# Designing a minibinder for an EfeO-type cupredoxin-like protein

The target is an EfeO-type cupredoxin-like domain-containing protein from Alphaproteobacteria.

Target sequence: MTRTRTILLATGLTMTLGLAPLAAGQGAAQAADPVKLSVTIRDHRFDPPELRAPVGVAIEITVVNADATAEEFESKDLRIEKVIAGGHQTVLRLRPLAAGRYPFVGEYHEDTAKGVLVVGDAP

Starting binder sequence: MKFKDLSKEEREELAAFLAEVLELAEFRRNGDKSEEYEKLKKEVEAKYKKALKNPKLRELVKELFEEYEKGESLEEAKKELREFLKEVMKQ

Every structure and outcome here is a computed prediction, and no affinity has been measured.

## 1. R82→I

In the starting design, our initial baseline, binder R82 on helix 4 forms a salt bridge with target E72. Does R82→I reduce the binder's affinity?

Yes, predicted affinity decreases, and the mutant cannot be placed reliably on the target. Isoleucine has neither arginine's charge nor its reach, so losing the bridge is a likely cause.

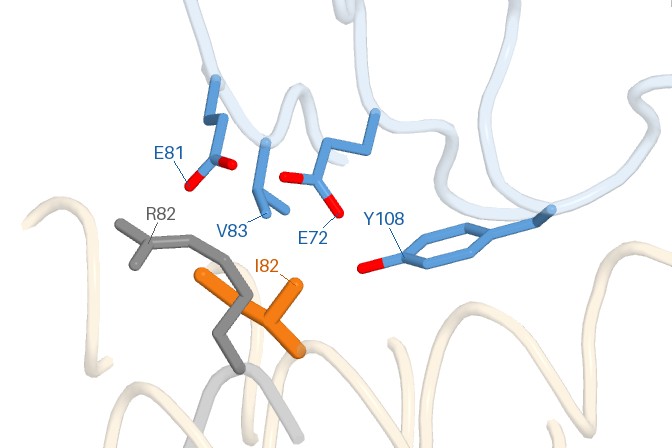
R82→I near target E72, E81 and V83, with the old side chain gray, the new one orange and target residues blue. Only one of the repeated predictions is pictured each time, with dashes for its possible hydrogen bonds; some don't hold up in repeat predictions, and the text doesn't count them.

## 2. E20→A

Binder E20, on helix 1, rests against target H88. Is binding better after E20→A, or not?

It is predicted to be worse, with no dependable binding position. Alanine is probably too short to preserve the histidine contact.

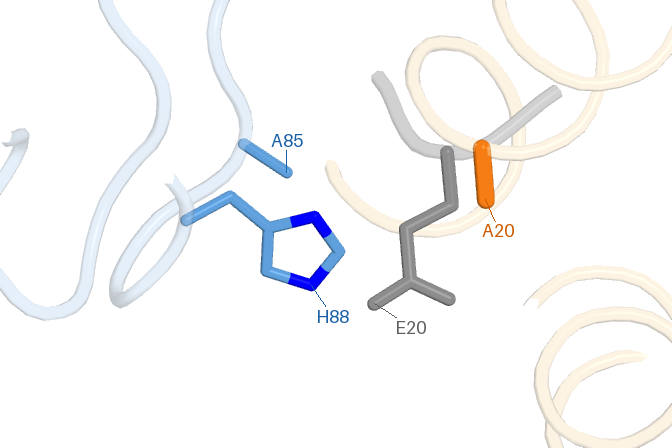
E20→A near target A85 and H88.

## 3. E20→S and R82→V

Binder E20 touches target H88, and binder R82 pairs with target E72. What is the expected affinity change for E20→S with R82→V?

A large decrease, and the docking becomes uncertain. Both substitutions shorten a contacting side chain and remove its charge, so either could be responsible.

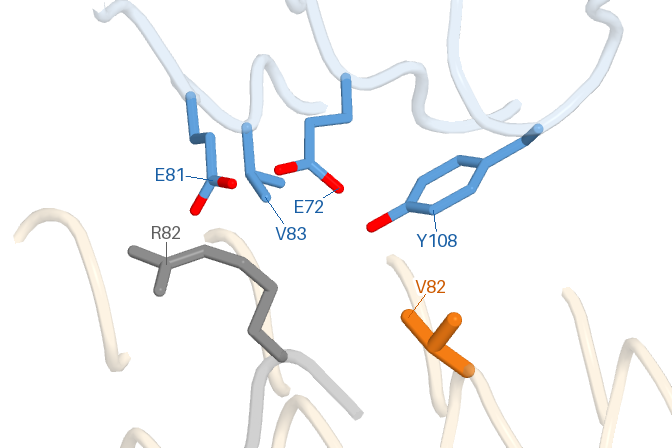
R82→V near target E72, E81 and V83.

## 4. A19→F and R82→K

Binder A19, on helix 1, sits against target A85, while binder R82 bridges to target E72. Is the binder worse than the baseline after A19→F and R82→K?

Yes, it is predicted to bind far worse, without a credible pose. Lysine keeps the charge but shortens the reach, and phenylalanine may crowd target A85. Their effects cannot be separated.

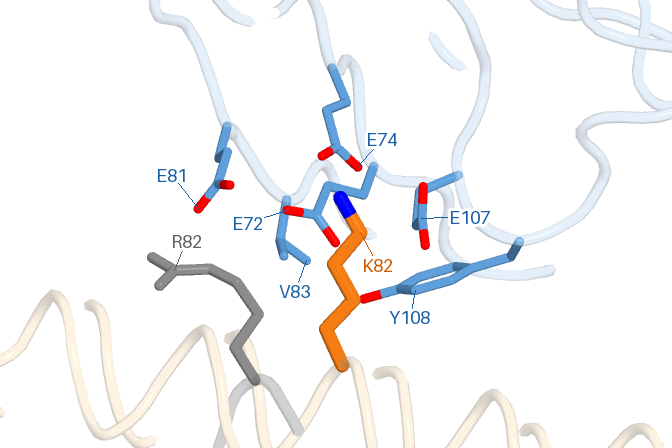
R82→K near target E72, E81 and V83.

## 5. E26→L and L85→M

Binder E26, on helix 1, forms a salt bridge with target K82. Binder L85, on helix 4, nestles against target V83 and Y108. Is E26→L with L85→M an upgrade or a downgrade?

A large predicted downgrade, leaving the complex poorly defined. Leucine cannot make the bridge, and flexible methionine may fit the hydrophobic patch less well, but neither is tested alone.

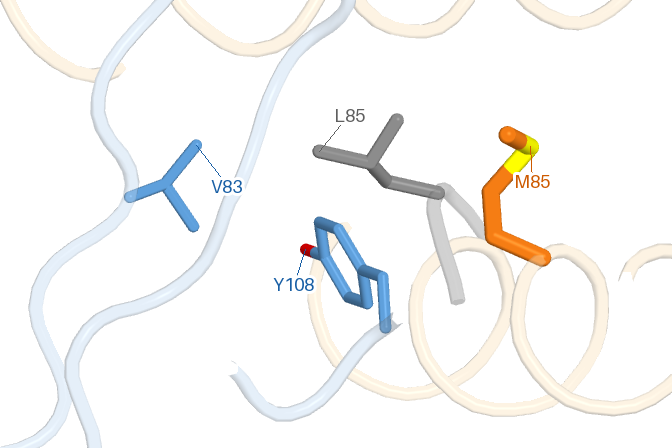
L85→M near target V83 and Y108.

## 6. E43→F

Binder E43, on helix 2, hydrogen-bonds to target H88. Does E43→F strengthen or weaken the complex?

It greatly weakens the modelled complex, and no trustworthy arrangement emerges. Phenylalanine probably hurts by putting a bulky ring where the histidine had a polar partner.

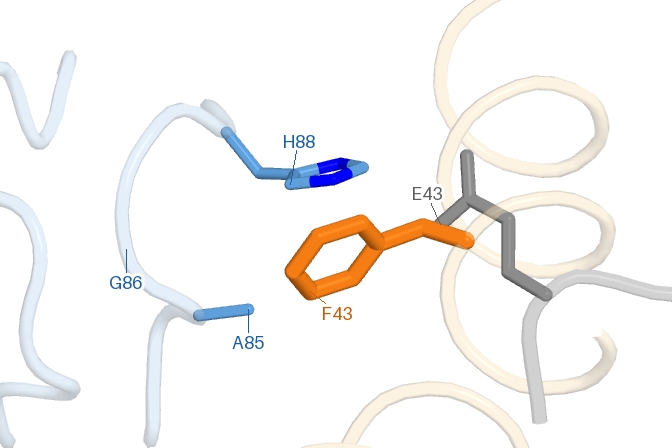
E43→F near target A85, G86 and H88.

## 7. E12→K and R82→L

Binder E12, on helix 1, has no consistent target contact, whereas binder R82 pairs with target E72. Do E12→K and R82→L reduce affinity?

Yes, predicted affinity falls sharply, and the binder's placement is unclear. Losing the salt bridge would fit the R82→I result, although the charge reversal at binder position 12 may contribute.

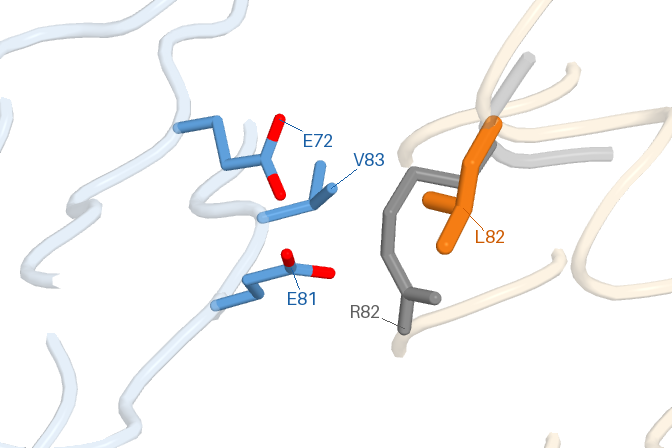
R82→L near target E72, E81 and V83.

## 8. A19→P

Binder A19 meets target A85 from within helix 1. Is binding better after A19→P, or not?

It is predicted to be much worse, with no settled pose. Proline lacks the backbone NH that a helix needs, so it may distort this close contact.

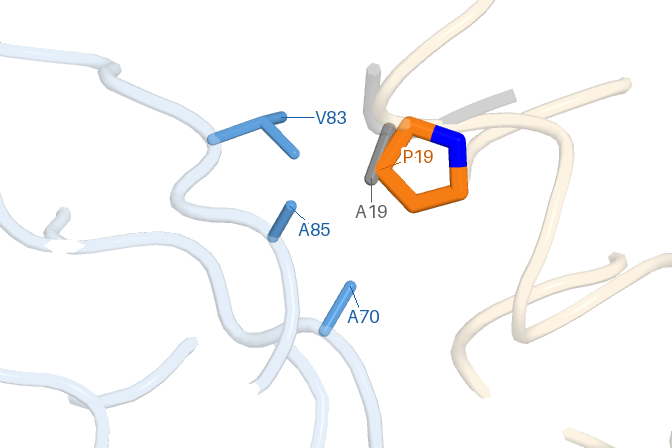
A19→P near target A70, V83 and A85.

## 9. E20→R and E23→Y

Binder E20 and E23, both on helix 1, touch target H88. E23 also hydrogen-bonds to that histidine and to the backbone of target A85. What affinity change is expected from E20→R with E23→Y?

A large decrease, with the binding position in doubt. A reversed charge and a rigid ring arrive together beside the histidine, and either may fit badly.

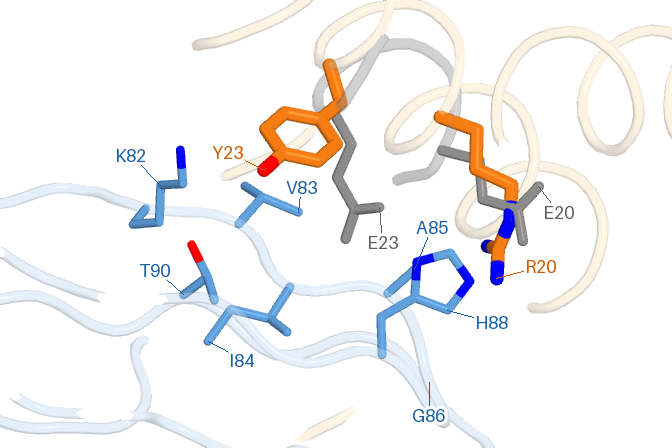
E20→R and E23→Y near target I84, A85 and H88.

## 10. R28→E

Binder R28, on helix 1, makes no lasting contact with the target. Is the binder worse than the baseline after R28→E?

No, it is predicted to bind far better, and this mutant becomes the baseline. The pose shifts, and E28 touches target L17. That contact hardly explains so large a gain. Reversing the charge may suit the target's arginine-bearing N-terminal segment.

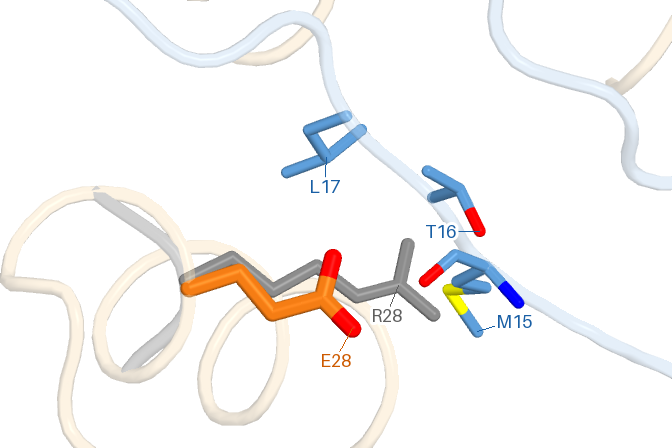
R28→E near target M15, T16 and L17.

## 11. E12→D and L74→D

Binder E12 has no regular target partner, while binder L74, on helix 4, now lies against target L17. Is E12→D with L74→D an upgrade or a downgrade?

A predicted upgrade, and both substitutions join the baseline. Neither aspartate holds a steady target contact here, but the pose moves and binder M89 gains a contact with target A70. The benefit may be indirect, and neither substitution can take sole credit.

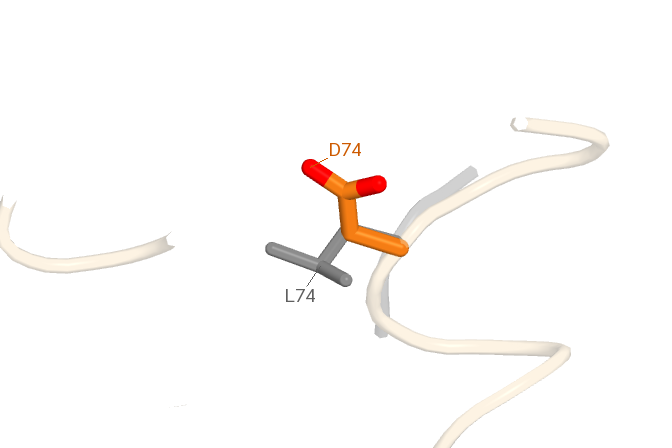
L74→D, with no target residue close enough to draw.

## 12. E35→D

Binder E35, on helix 2, does not consistently touch the target. Does E35→D strengthen or weaken the complex?

Neither, according to the prediction, so the baseline keeps E35. The pose shifts, but aspartate retains the charge and finds no partner either, which probably explains the similar result.

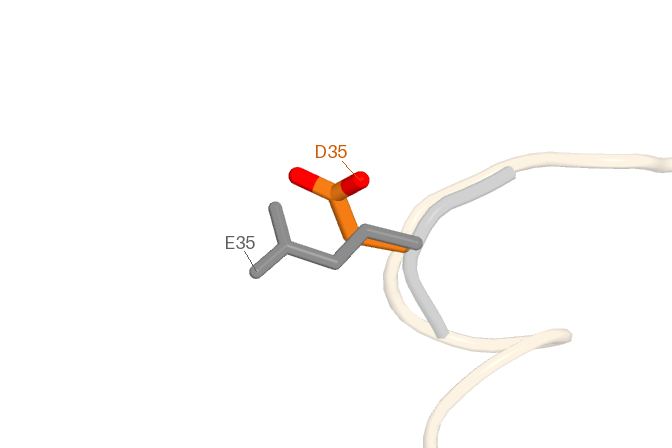
E35→D, with no target residue near enough to show.

## 13. E23→M

Binder E23 now lies against target I84, A85 and H88, hydrogen-bonding to the A85 backbone and to H88. Does E23→M reduce affinity?

No, predicted affinity increases, and M23 enters the baseline. Methionine gives up the hydrogen bonds but touches the same residues, and its flexible, nonpolar chain may suit that partly hydrophobic surface.

As the pose shifts, binder E36 reaches target Q89, and binder K39 touches target H88 and hydrogen-bonds to the target's G87 backbone. Binder L22 loses contact with target V83.

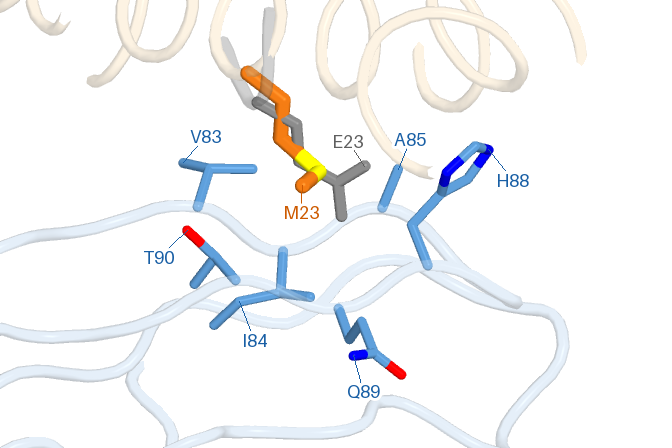
E23→M near target I84, A85 and H88.

## 14. R29→F

Binder R29, on helix 1, only grazes target T2. Is binding better after R29→F, or not?

Predicted binding is about the same, so R29 stays. The pose moves, and the phenylalanine finds no stable contact. This position apparently contributes little with either side chain.

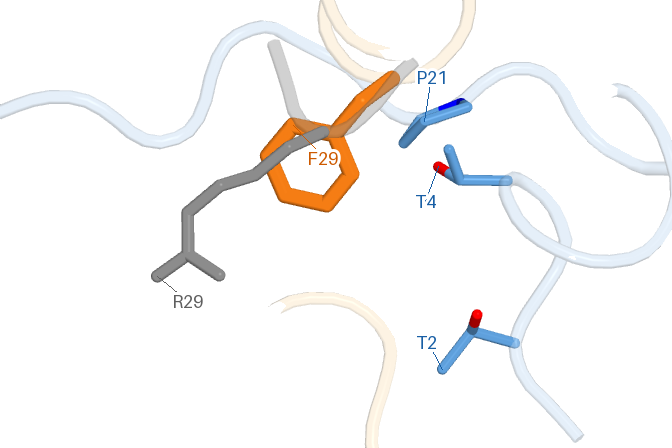
R29→F near target T2, T4 and P21.

## 15. A19→N

Binder A19 still sits against target A85. What is the expected affinity change for A19→N?

A large decrease, and the model cannot seat the mutant convincingly. Along with the proline and phenylalanine mutants, this suggests a tight site that favors a small, helix-forming residue.

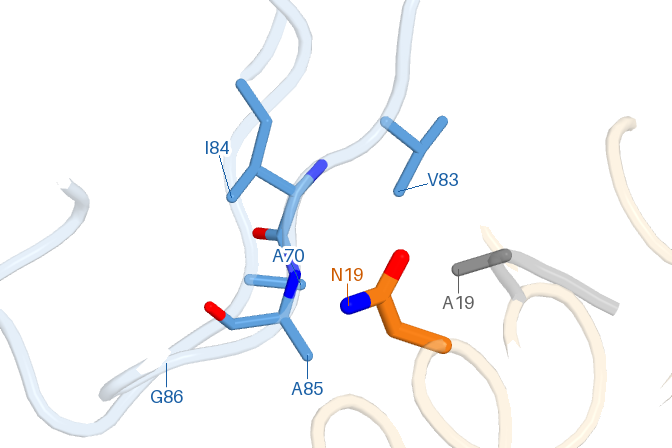
A19→N near target V83, I84 and A85.

## 16. G71→A

Binder G71, in a loop, hydrogen-bonds through its backbone to target R3. Is the binder worse than the baseline after G71→A?

No, it is predicted to bind about the same, and G71 stays. That hydrogen bond disappears, as does one between binder E20 and target H88, so neither seems essential in this design.

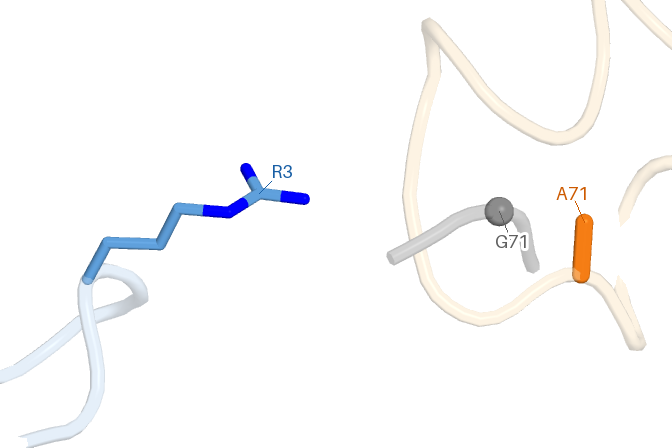
G71→A near target R3.

## What the predictions favor

The best design is mutant 13, which carries E12→D, E23→M, R28→E and L74→D. It is predicted to bind far better than the start, with a confidently modelled interface.

Final binder sequence: MKFKDLSKEERDELAAFLAEVLMLAEFERNGDKSEEYEKLKKEVEAKYKKALKNPKLRELVKELFEEYEKGESDEEAKKELREFLKEVMKQ

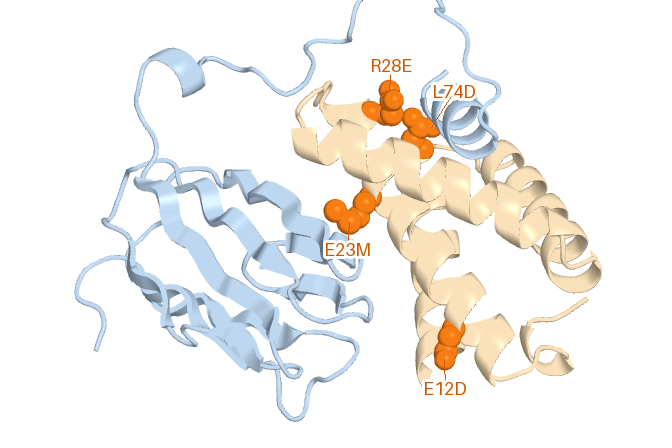
The final complex, with the target pale blue, the binder pale orange and side chains that differ from the start as orange spheres.

Around target I84, A85 and H88, the predictions favor a small alanine at binder position 19, a flexible methionine at 23, and glutamates at 20 and 43 to partner the histidine.

Nearby, they favor complementary charges around a hydrophobic patch. In the final model, binder R82 pairs with target E72 and E81, binder E26 with target K82, and binder K86 with target E107. Binder L85 and M89 cover target Y108. Of these binder positions, only 82 is tested alone.

The target's N-terminal segment appears to favor acidic partners. Binder E28 and D74 form salt bridges with target R5 and R3, respectively, although neither bridge is seen when those substitutions first appear. Binder Y48, F65 and Y68 add aromatic contacts along this segment, untested by substitution.

The predictions argue against enlarging binder A19, trimming E20, putting a bulky ring at 43, or exchanging R82 for a shorter hydrophobic residue.